# Tuning a minibinder against a Streptomyces acetyltransferase

The starting design was a 65-residue minibinder with two helices and a C-terminal loop, set against a GNAT family N-acetyltransferase from Streptomyces.

Target: MTTLRALTPADASGIRRIYSGAAVTYLMRPEMTASEAEAYVARVIEWSRAAPVAQYVLGVDVAGDLVGVVKLGRRPAGHGRVSYVLREDVWGRGYATAAVERLAAYAFTAAALESLGAKHHPDNPASGRVLTKAGFTCLGADGGFVHYWLDRDGRRESSGQHREGPGVSPGRTRCPRGRSSR

Starting binder: MKIKDMTLDEFEDFVSEEYEKFKKEYIKKYGKKSLREVKQKFYKEVLKDLLKEKNIFLDDLFFVV

Predicted complex (target, then binder):
Amino acid sequence: MTTLRALTPADASGIRRIYSGAAVTYLMRPEMTASEAEAYVARVIEWSRAAPVAQYVLGVDVAGDLVGVVKLGRRPAGHGRVSYVLREDVWGRGYATAAVERLAAYAFTAAALESLGAKHHPDNPASGRVLTKAGFTCLGADGGFVHYWLDRDGRRESSGQHREGPGVSPGRTRCPRGRSSR
Amino acid sequence: MKIKDMTLDEFEDFVSEEYEKFKKEYIKKYGKKSLREVKQKFYKEVLKDLLKEKNIFLDDLFFVV
């Protein structure tokens, strides 16, 4: 069962493993050092103490194994930005989709957000499949990324074929299942 | 617009645009290379300085590239 949990200082080694190997290619970074992982965990814990909390990083836990993180950042107008990173040895098992679904539920309830945005570079199309399966709608490419959107009520209508929202999305060539949905 | 004045979302888009310019020039100069090599070079030669100018850590951003 995939769950989300708070990080503790003891998680630094697990964080380092997540930010190592092939995953870092999609993050534009070198592999994380031990001290970088410790510092990152410390920053995450500090953010969780803010009043109000503006930035969240939760551990993705599978049977006691810390396999990844999900990230949520507040934006104006009740909007939130979402991303995730999984350790490479667990890719292809549905864990990313499950984690993003749980983060979205958290965002719309505990964090009281109204909408979520996510984006990925076209070099990483697997991320688009995860976002689509988690209920996000592909808006197409803009500014070097493929953009995704999820309204609080839109999750219930994400099964099956998607259609584009209003307006034109000329860069939707990298959206899952091809054609721009309206 | 100065980098320090960008929102995080604007900065992400700016980084992506700079990456695409860098990638295009890198391939033109050295031929086709792995994504890891190109992104590692971009980090060392461009992105580190942009992050310093923005005064943030890369892992605080929300894009997946």
């Amino acid at each position: 069962m995939t769950t989300l949990r708070a990080l503790t200082p003891a998680d630094a080694s697990g964080i380092r493993r997540i930010y190592s190997g092939a995953a870092v290619t999609y993050l534009m970074r070198p592999e994380m050092t031990a001290s970088e992982a410790e510092a990152y965990v410390a920053r995450v814990i500090e953010w969780s103490r803010a009043a109000p909390v503006a930035q969240y990083v939760l551990g993705v836990d599978v049977a006691g194994d810390l396999v990844g993180v999900v990230k949520l950042g507040r934006r104006p107008a009740g909007h939130g930005r979402v991303s995730y990173v999984l350790r490479e040895d667990v890719w292809g098992r549905g864990y990313a989709t499950a984690a993003v679904e749980r983060l979205a539920a958290y965002a719309f309830t505990a964090a009281a957000l109204e909408s979520l945005g996510a984006k990925h570079h076209p070099d990483n199309p697997a991320s688009g499949r995860v976002l689509t399966k988690a209920g996000f709608t592909c808006l197409g490419a803009d500014g070097g990324f493929v953009h995704y959107w999820l309204d609080r009520d839109g999750r219930r209508e994400s099964s099956g074929q998607h259609r584009e929202g209003p307006g034109v999305s000329p860069g939707r060539t990298r959206c899952p299942r091809g054609r721009s949905s309206r | 617009m100065k980098i320090k004045d960008m929102t995080l979302d604007e900065f992400e888009d700016f980084v992506s645009e700079e990456y695409e310019k860098f990638k295009k020039e890198y391939i033109k100069k050295y031929g086709k290379k792995s994504l890891r090599e190109v992104k590692q070079k971009f980090y060392k030669e461009v992105l580190k300085d942009l992050l310093k100018e923005k005064n943030i850590f890369l892992d605080d951003l929300f894009f997946v590239v």

The binder's first helix presented acidic side chains to target Arg75, Arg81 and Lys119, and its second lay over target Thr25, Met28 and Pro30. The loop ran along the target's strands, making backbone hydrogen bonds. All structures and shifts in binding described here came from computation, not experiment. Each trial altered the parent, meaning the best design up to that point.

## Trial 1

Asp9Glu/Leu47Trp/Phe57Glu/Asp60Tyr made predicted binding much weaker. In the parent, Asp9 and Asp60 had formed salt bridges with target arginines, while Leu47 and Phe57 rested against target Met28 and Arg43. The variant could not be placed reliably, so the cause remained unclear.

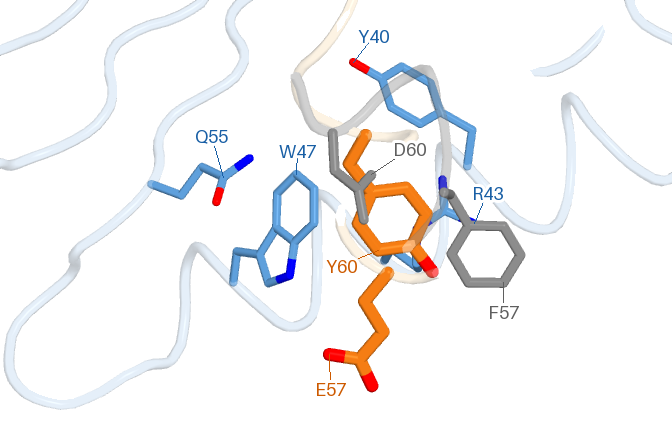
Asp60Tyr and Phe57Glu overlaid on the parent's pose near target Arg43 and Trp47, with old side chains gray, new ones orange and target residues blue. The close-ups each come from a single predicted structure, whose polar contacts are dashed; some don't hold up in repeat predictions, and the text doesn't count them.

## Trial 2

With Phe62Tyr/Val65Gln, the modelled interface deteriorated. Tyr62 kept the ring's contacts on the target's strands, but hydrogen-bonded to the Gly73 backbone instead of Arg81. Gln65 left target Leu27 for Tyr84, and binder Asp60 lost its salt bridge. A polar end may have suited the loop poorly, though neither change was isolated.

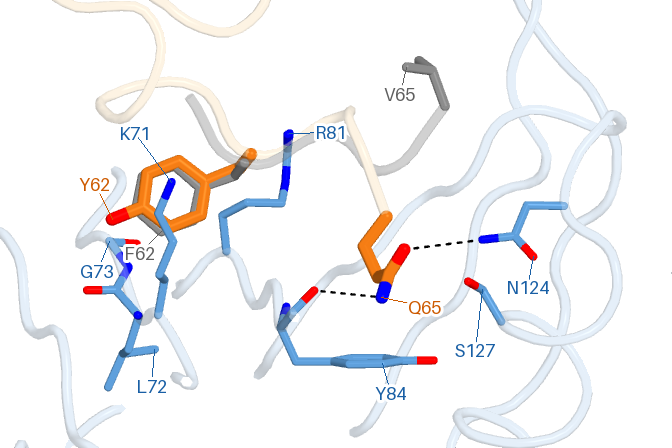
Phe62Tyr and Val65Gln with target Lys71, Gly73, Arg81 and Tyr84.

## Trial 3

Phe63His alone gave far weaker predicted binding. The phenylalanine had lain against target Lys119 and Phe145, whereas the histidine sat by target Tyr19 and Val85, hydrogen-bonding to the tyrosine. The binder's first helix also lost hydrogen bonds to target His121 and Gly144, suggesting that the loop's rearrangement spread.

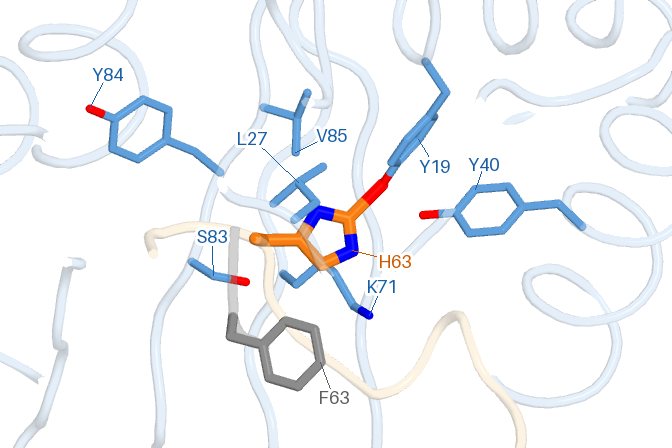
Phe63His near target Tyr19 and Val85, with the parent overlaid on the new pose.

## Trial 4

The modelled interface deteriorated sharply with Glu12Ser/Leu47Asp/Phe57Leu/Leu58Val, and no dependable pose emerged. Serine removed the charge that had bridged target Arg81 and Lys119, and aspartate put a charge where leucine had met target Met28. Either could have been costly, as could trimming the loop side chains beside target Arg43 and Arg29.

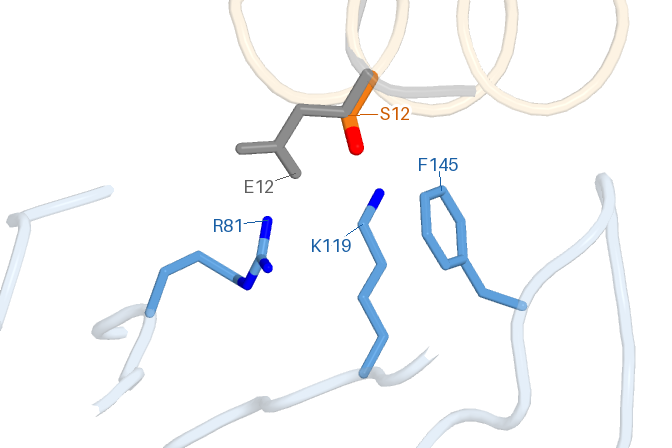
Glu12Ser overlaid on the parent's pose beside target Arg81, Lys119 and Phe145.

## Trial 5

Predicted binding was stronger with Ser16Met/Arg36Tyr/Phe62Tyr/Val64Ser, which became the parent. Met16 gave up serine's hydrogen bond to target Gly144 but reached His121 as well as Gly144 and Phe145, plausibly because a long, nonpolar side chain filled that aromatic patch better. Tyr62 kept the backbone bond to target Arg81, and Tyr36, like the arginine before it, only grazed the target. Ser64 lost valine's backbone bonds to target Lys119 and His121, so the gain came despite a looser contact there and could not be assigned to one change.

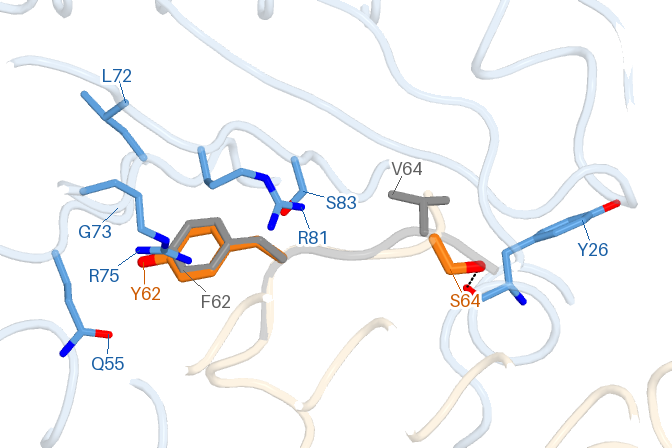
Phe62Tyr and Val64Ser with target Tyr26, Leu72, Gly73, Arg81 and Ser83.

## Trial 6

Lys39Thr/Gln40Phe/Phe57Gln/Phe63Gln left predicted binding about the same, and the parent stayed. Thr39 and Phe40 lost hydrogen bonds to the target backbone at Thr25 and Arg29. Gln57 gained one to target Arg43, and Gln63 traded target Lys119 and Phe145 for Leu27, bonding to its backbone. Gains and losses may have cancelled.

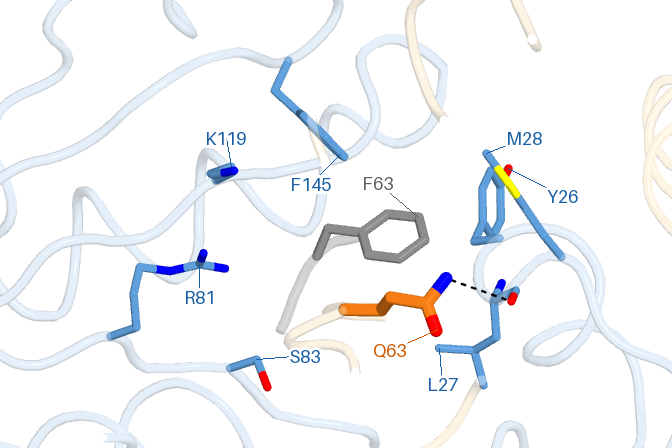
Phe63Gln with target Leu27, Lys119 and Phe145.

## Trial 7

Met16Thr/Tyr62Gln weakened predicted binding greatly. Thr16 retained only target Phe145. Gln62 made new hydrogen bonds, including one to target Ser83, but no longer covered Leu72 and Gly73 as the ring had. Polar bonds apparently could not replace the nonpolar surface lost across the two sites.

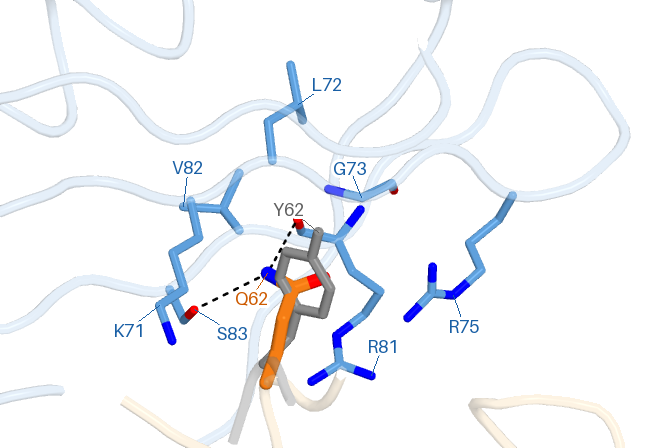
Tyr62Gln against target Lys71, Gly73, Arg81 and Ser83.

## Trial 8

Glu17Thr/Tyr19Phe/Leu35Thr/Asp60Trp caused a large deterioration of the modelled interface. Trp60 still met target Trp47 but could not form aspartate's salt bridge with Arg43, and its neighbour Asp59 lost contacts too. Phe19 withdrew from target His121 and Thr35 from target Asp123, while position 17 had no lasting partner either way. The missing charge was a plausible contributor.

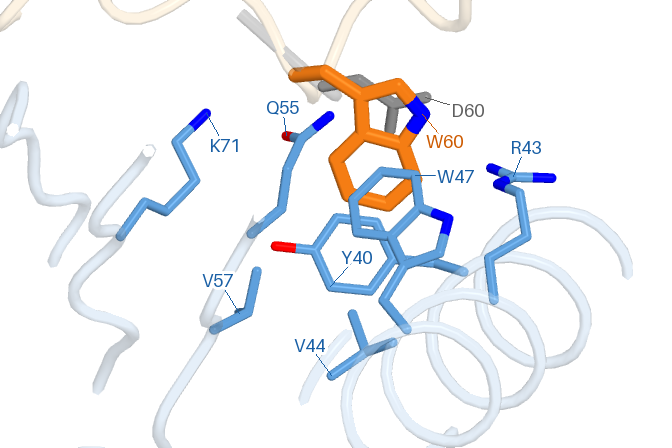
Asp60Trp near target Tyr40, Arg43 and Trp47.

## Trial 9

Predicted binding was far weaker with Glu12Asp/Lys23Met/Tyr43Ser/Val65Phe. The shorter Asp12 held target Lys119 but not Arg81, and Met23 lost the salt bridge to target Asp123. Ser43 exchanged ring contacts with target Arg29 and Pro30 for a bond to the Met28 backbone. Phe65 moved from target Tyr84 to Tyr26, Met28 and His121, but these new contacts evidently did not compensate.

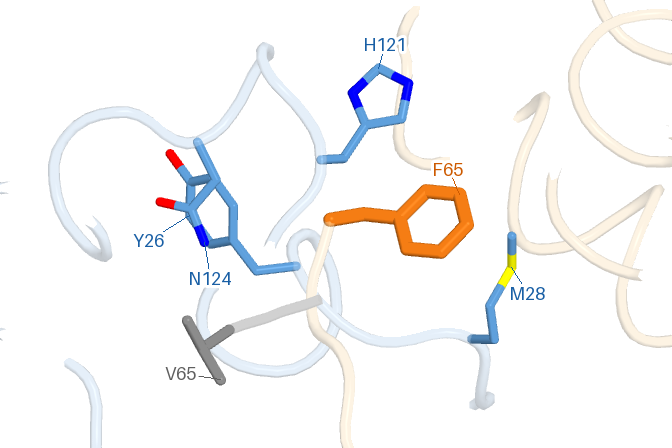
Val65Phe by target Tyr26, Met28, His121 and Asn124, with the parent overlaid on the new pose.

## Trial 10

The single change Lys39Ser improved the modelled interface and was carried forward. Serine stayed against target Thr25 and Met28 without lysine's hydrogen bond to the Thr25 backbone. Elsewhere, binder Tyr62 gained a bond to target Gln55, and Asp9 a backbone bond to target Lys119, while Glu20 lost its bond to target His121 and sat near Asp123. A small side chain may have let the binder settle differently, although the local contacts did not explain the gain.

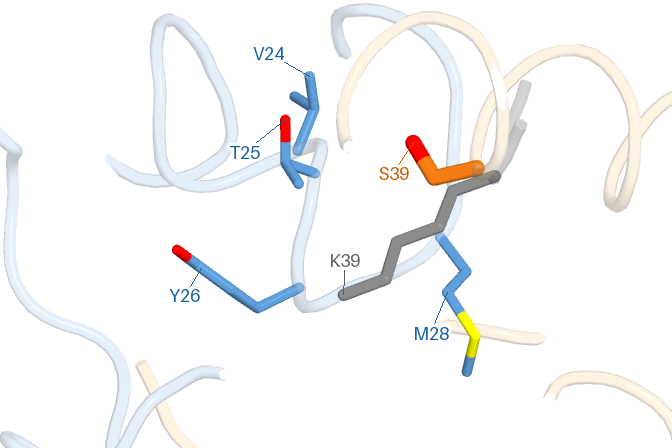
Lys39Ser beside target Thr25 and Met28.

## Trial 11

Asp60Glu/Phe63Tyr gave weaker predicted binding. Glu60 kept the charge and the contact with target Trp47, yet the salt bridge to target Arg43 passed to binder Asp59. Tyr63 added target Leu27 to the ring's contacts with Met28 and Phe145. Side-chain length may have mattered at position 60, but the new hydroxyl at 63 could not be excluded.

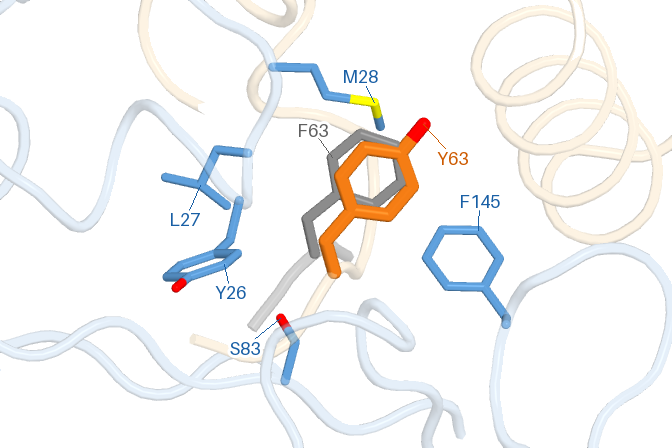
Phe63Tyr among target Leu27, Met28 and Phe145.

## Trial 12

The modelled interface deteriorated after Asp9Gly/Leu35Ala. Gly9 kept the backbone bond to target Lys119 but lost the salt bridges to Arg75 and Arg81, and Ala35 fell short of target Asp123. Leaving that basic cluster with less countercharge seemed the likelier cost, though glycine also tends to destabilize helices.

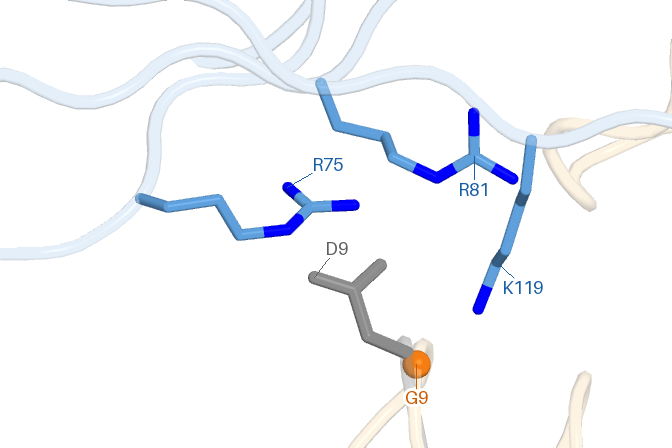
Asp9Gly facing target Arg75, Arg81 and Lys119.

## Trial 13

Tyr19Phe made no appreciable difference to predicted binding and was not kept. The ring stayed against target Met28 while losing His121, so the hydroxyl appeared dispensable. This suggested that the other changes accounted for the loss in trial 8.

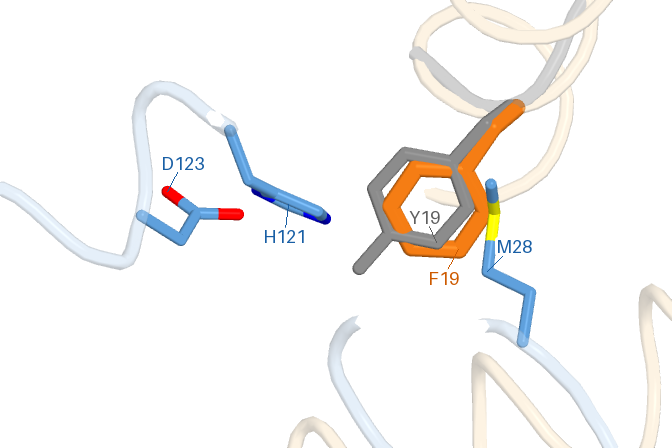
Tyr19Phe near target Met28, His121 and Asp123.

## Trial 14

Glu20Gln/Phe57Ser strengthened predicted binding, giving a new parent. Glu20 had sat close to the like charge of target Asp123; the neutral glutamine only brushed that loop, presumably relieving repulsion. Ser57 replaced a ring resting against target Arg43 with a hydrogen bond to it. Binder Asp13 also gained a bond to target His147, and Met16 reached target Pro122. Either change, or both, could have been responsible.

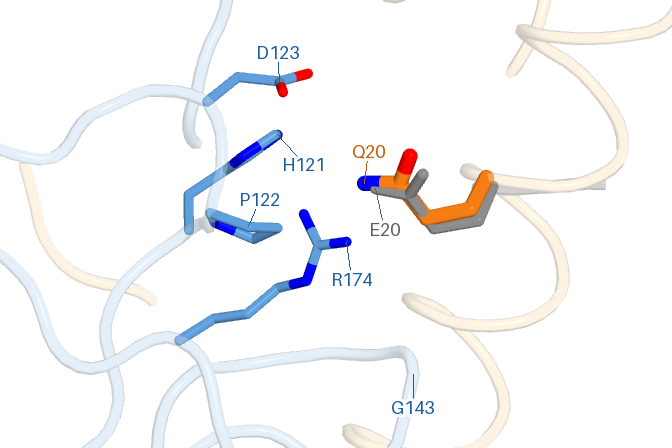
Glu20Gln beside target His121, Pro122, Asp123 and Gly143.

## Trial 15

With Phe63Leu, predicted binding was essentially unchanged, and the parent was retained. Leucine kept target Leu27 and Phe145 and gave up Met28. An aromatic ring therefore seemed unnecessary here.

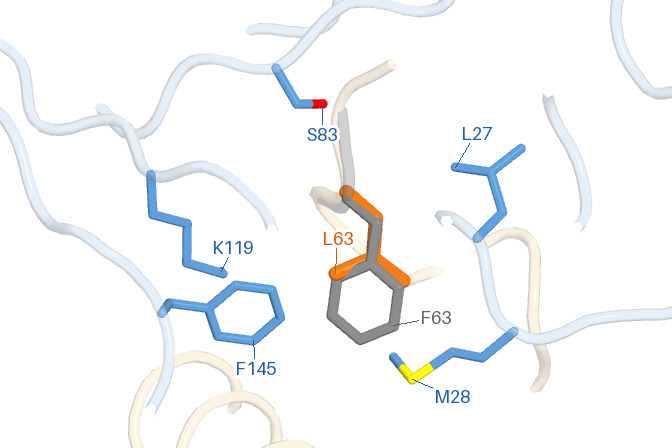
Phe63Leu with target Leu27, Met28 and Phe145.

## Trial 16

Predicted binding was weaker with Gln20Ser/Tyr43Leu. Ser20 lost even glutamine's light touch on the target, while Leu43 kept tyrosine's partners, target Arg29 and Pro30. Binder Ser39 and Phe63 both lost target Met28, which may have mattered more than the modest local differences.

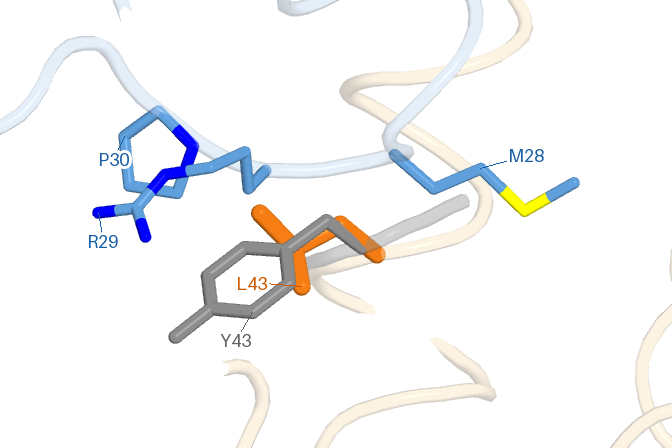
Tyr43Leu against target Met28, Arg29 and Pro30.

## The best design

The best design came from trial 14 and carried Ser16Met/Glu20Gln/Arg36Tyr/Lys39Ser/Phe57Ser/Phe62Tyr/Val64Ser. Its predicted binding was far stronger than the starting design's, and its interface was modelled with confidence.

Final binder: MKIKDMTLDEFEDFVMEEYQKFKKEYIKKYGKKSLYEVSQKFYKEVLKDLLKEKNISLDDLYFSV

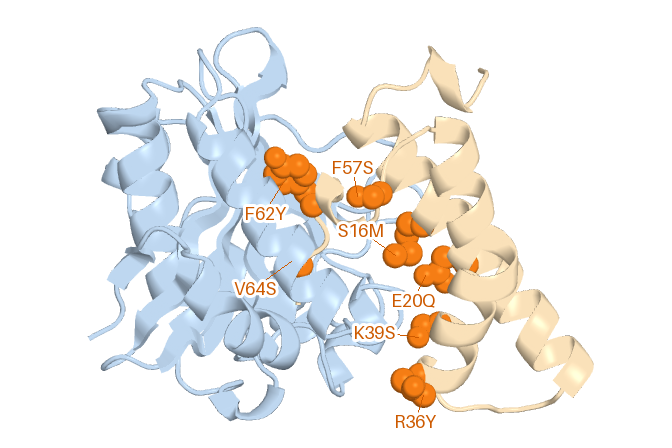
The final complex, with the target pale blue, the binder pale orange and side chains that differ from the start as orange spheres.

## What this target wants from a binder

The predictions favored acidic side chains at binder positions 9, 12 and 13, facing target Arg75, Arg81 and Lys119, and Asp59 and Asp60 beside target Arg43. Near target Asp123, they favored Lys23 and a neutral glutamine at 20.

Nonpolar contact centred on target Met28, surrounded by binder Met16, Tyr19, Phe42, Leu47 and Phe63. Phenylalanine served equally well at 19, as did leucine at 63. The best design also had small serines at 39 and 57, a tyrosine at 43 over target Pro30, and an aromatic ring at 62 across the target's strands. Its loop was held by backbone hydrogen bonds, ending with Val65 bonded to target Tyr84 and Leu86.

The clearest thing to avoid was histidine at 63, although glutamine was tolerated there alongside other changes. Variants that replaced Asp9, Glu12 or Asp60, even with another acid, or put smaller polar side chains in place of Met16 and Tyr62, also had weaker predicted binding. Those changes always came in groups, so the warnings about individual positions remained inferences.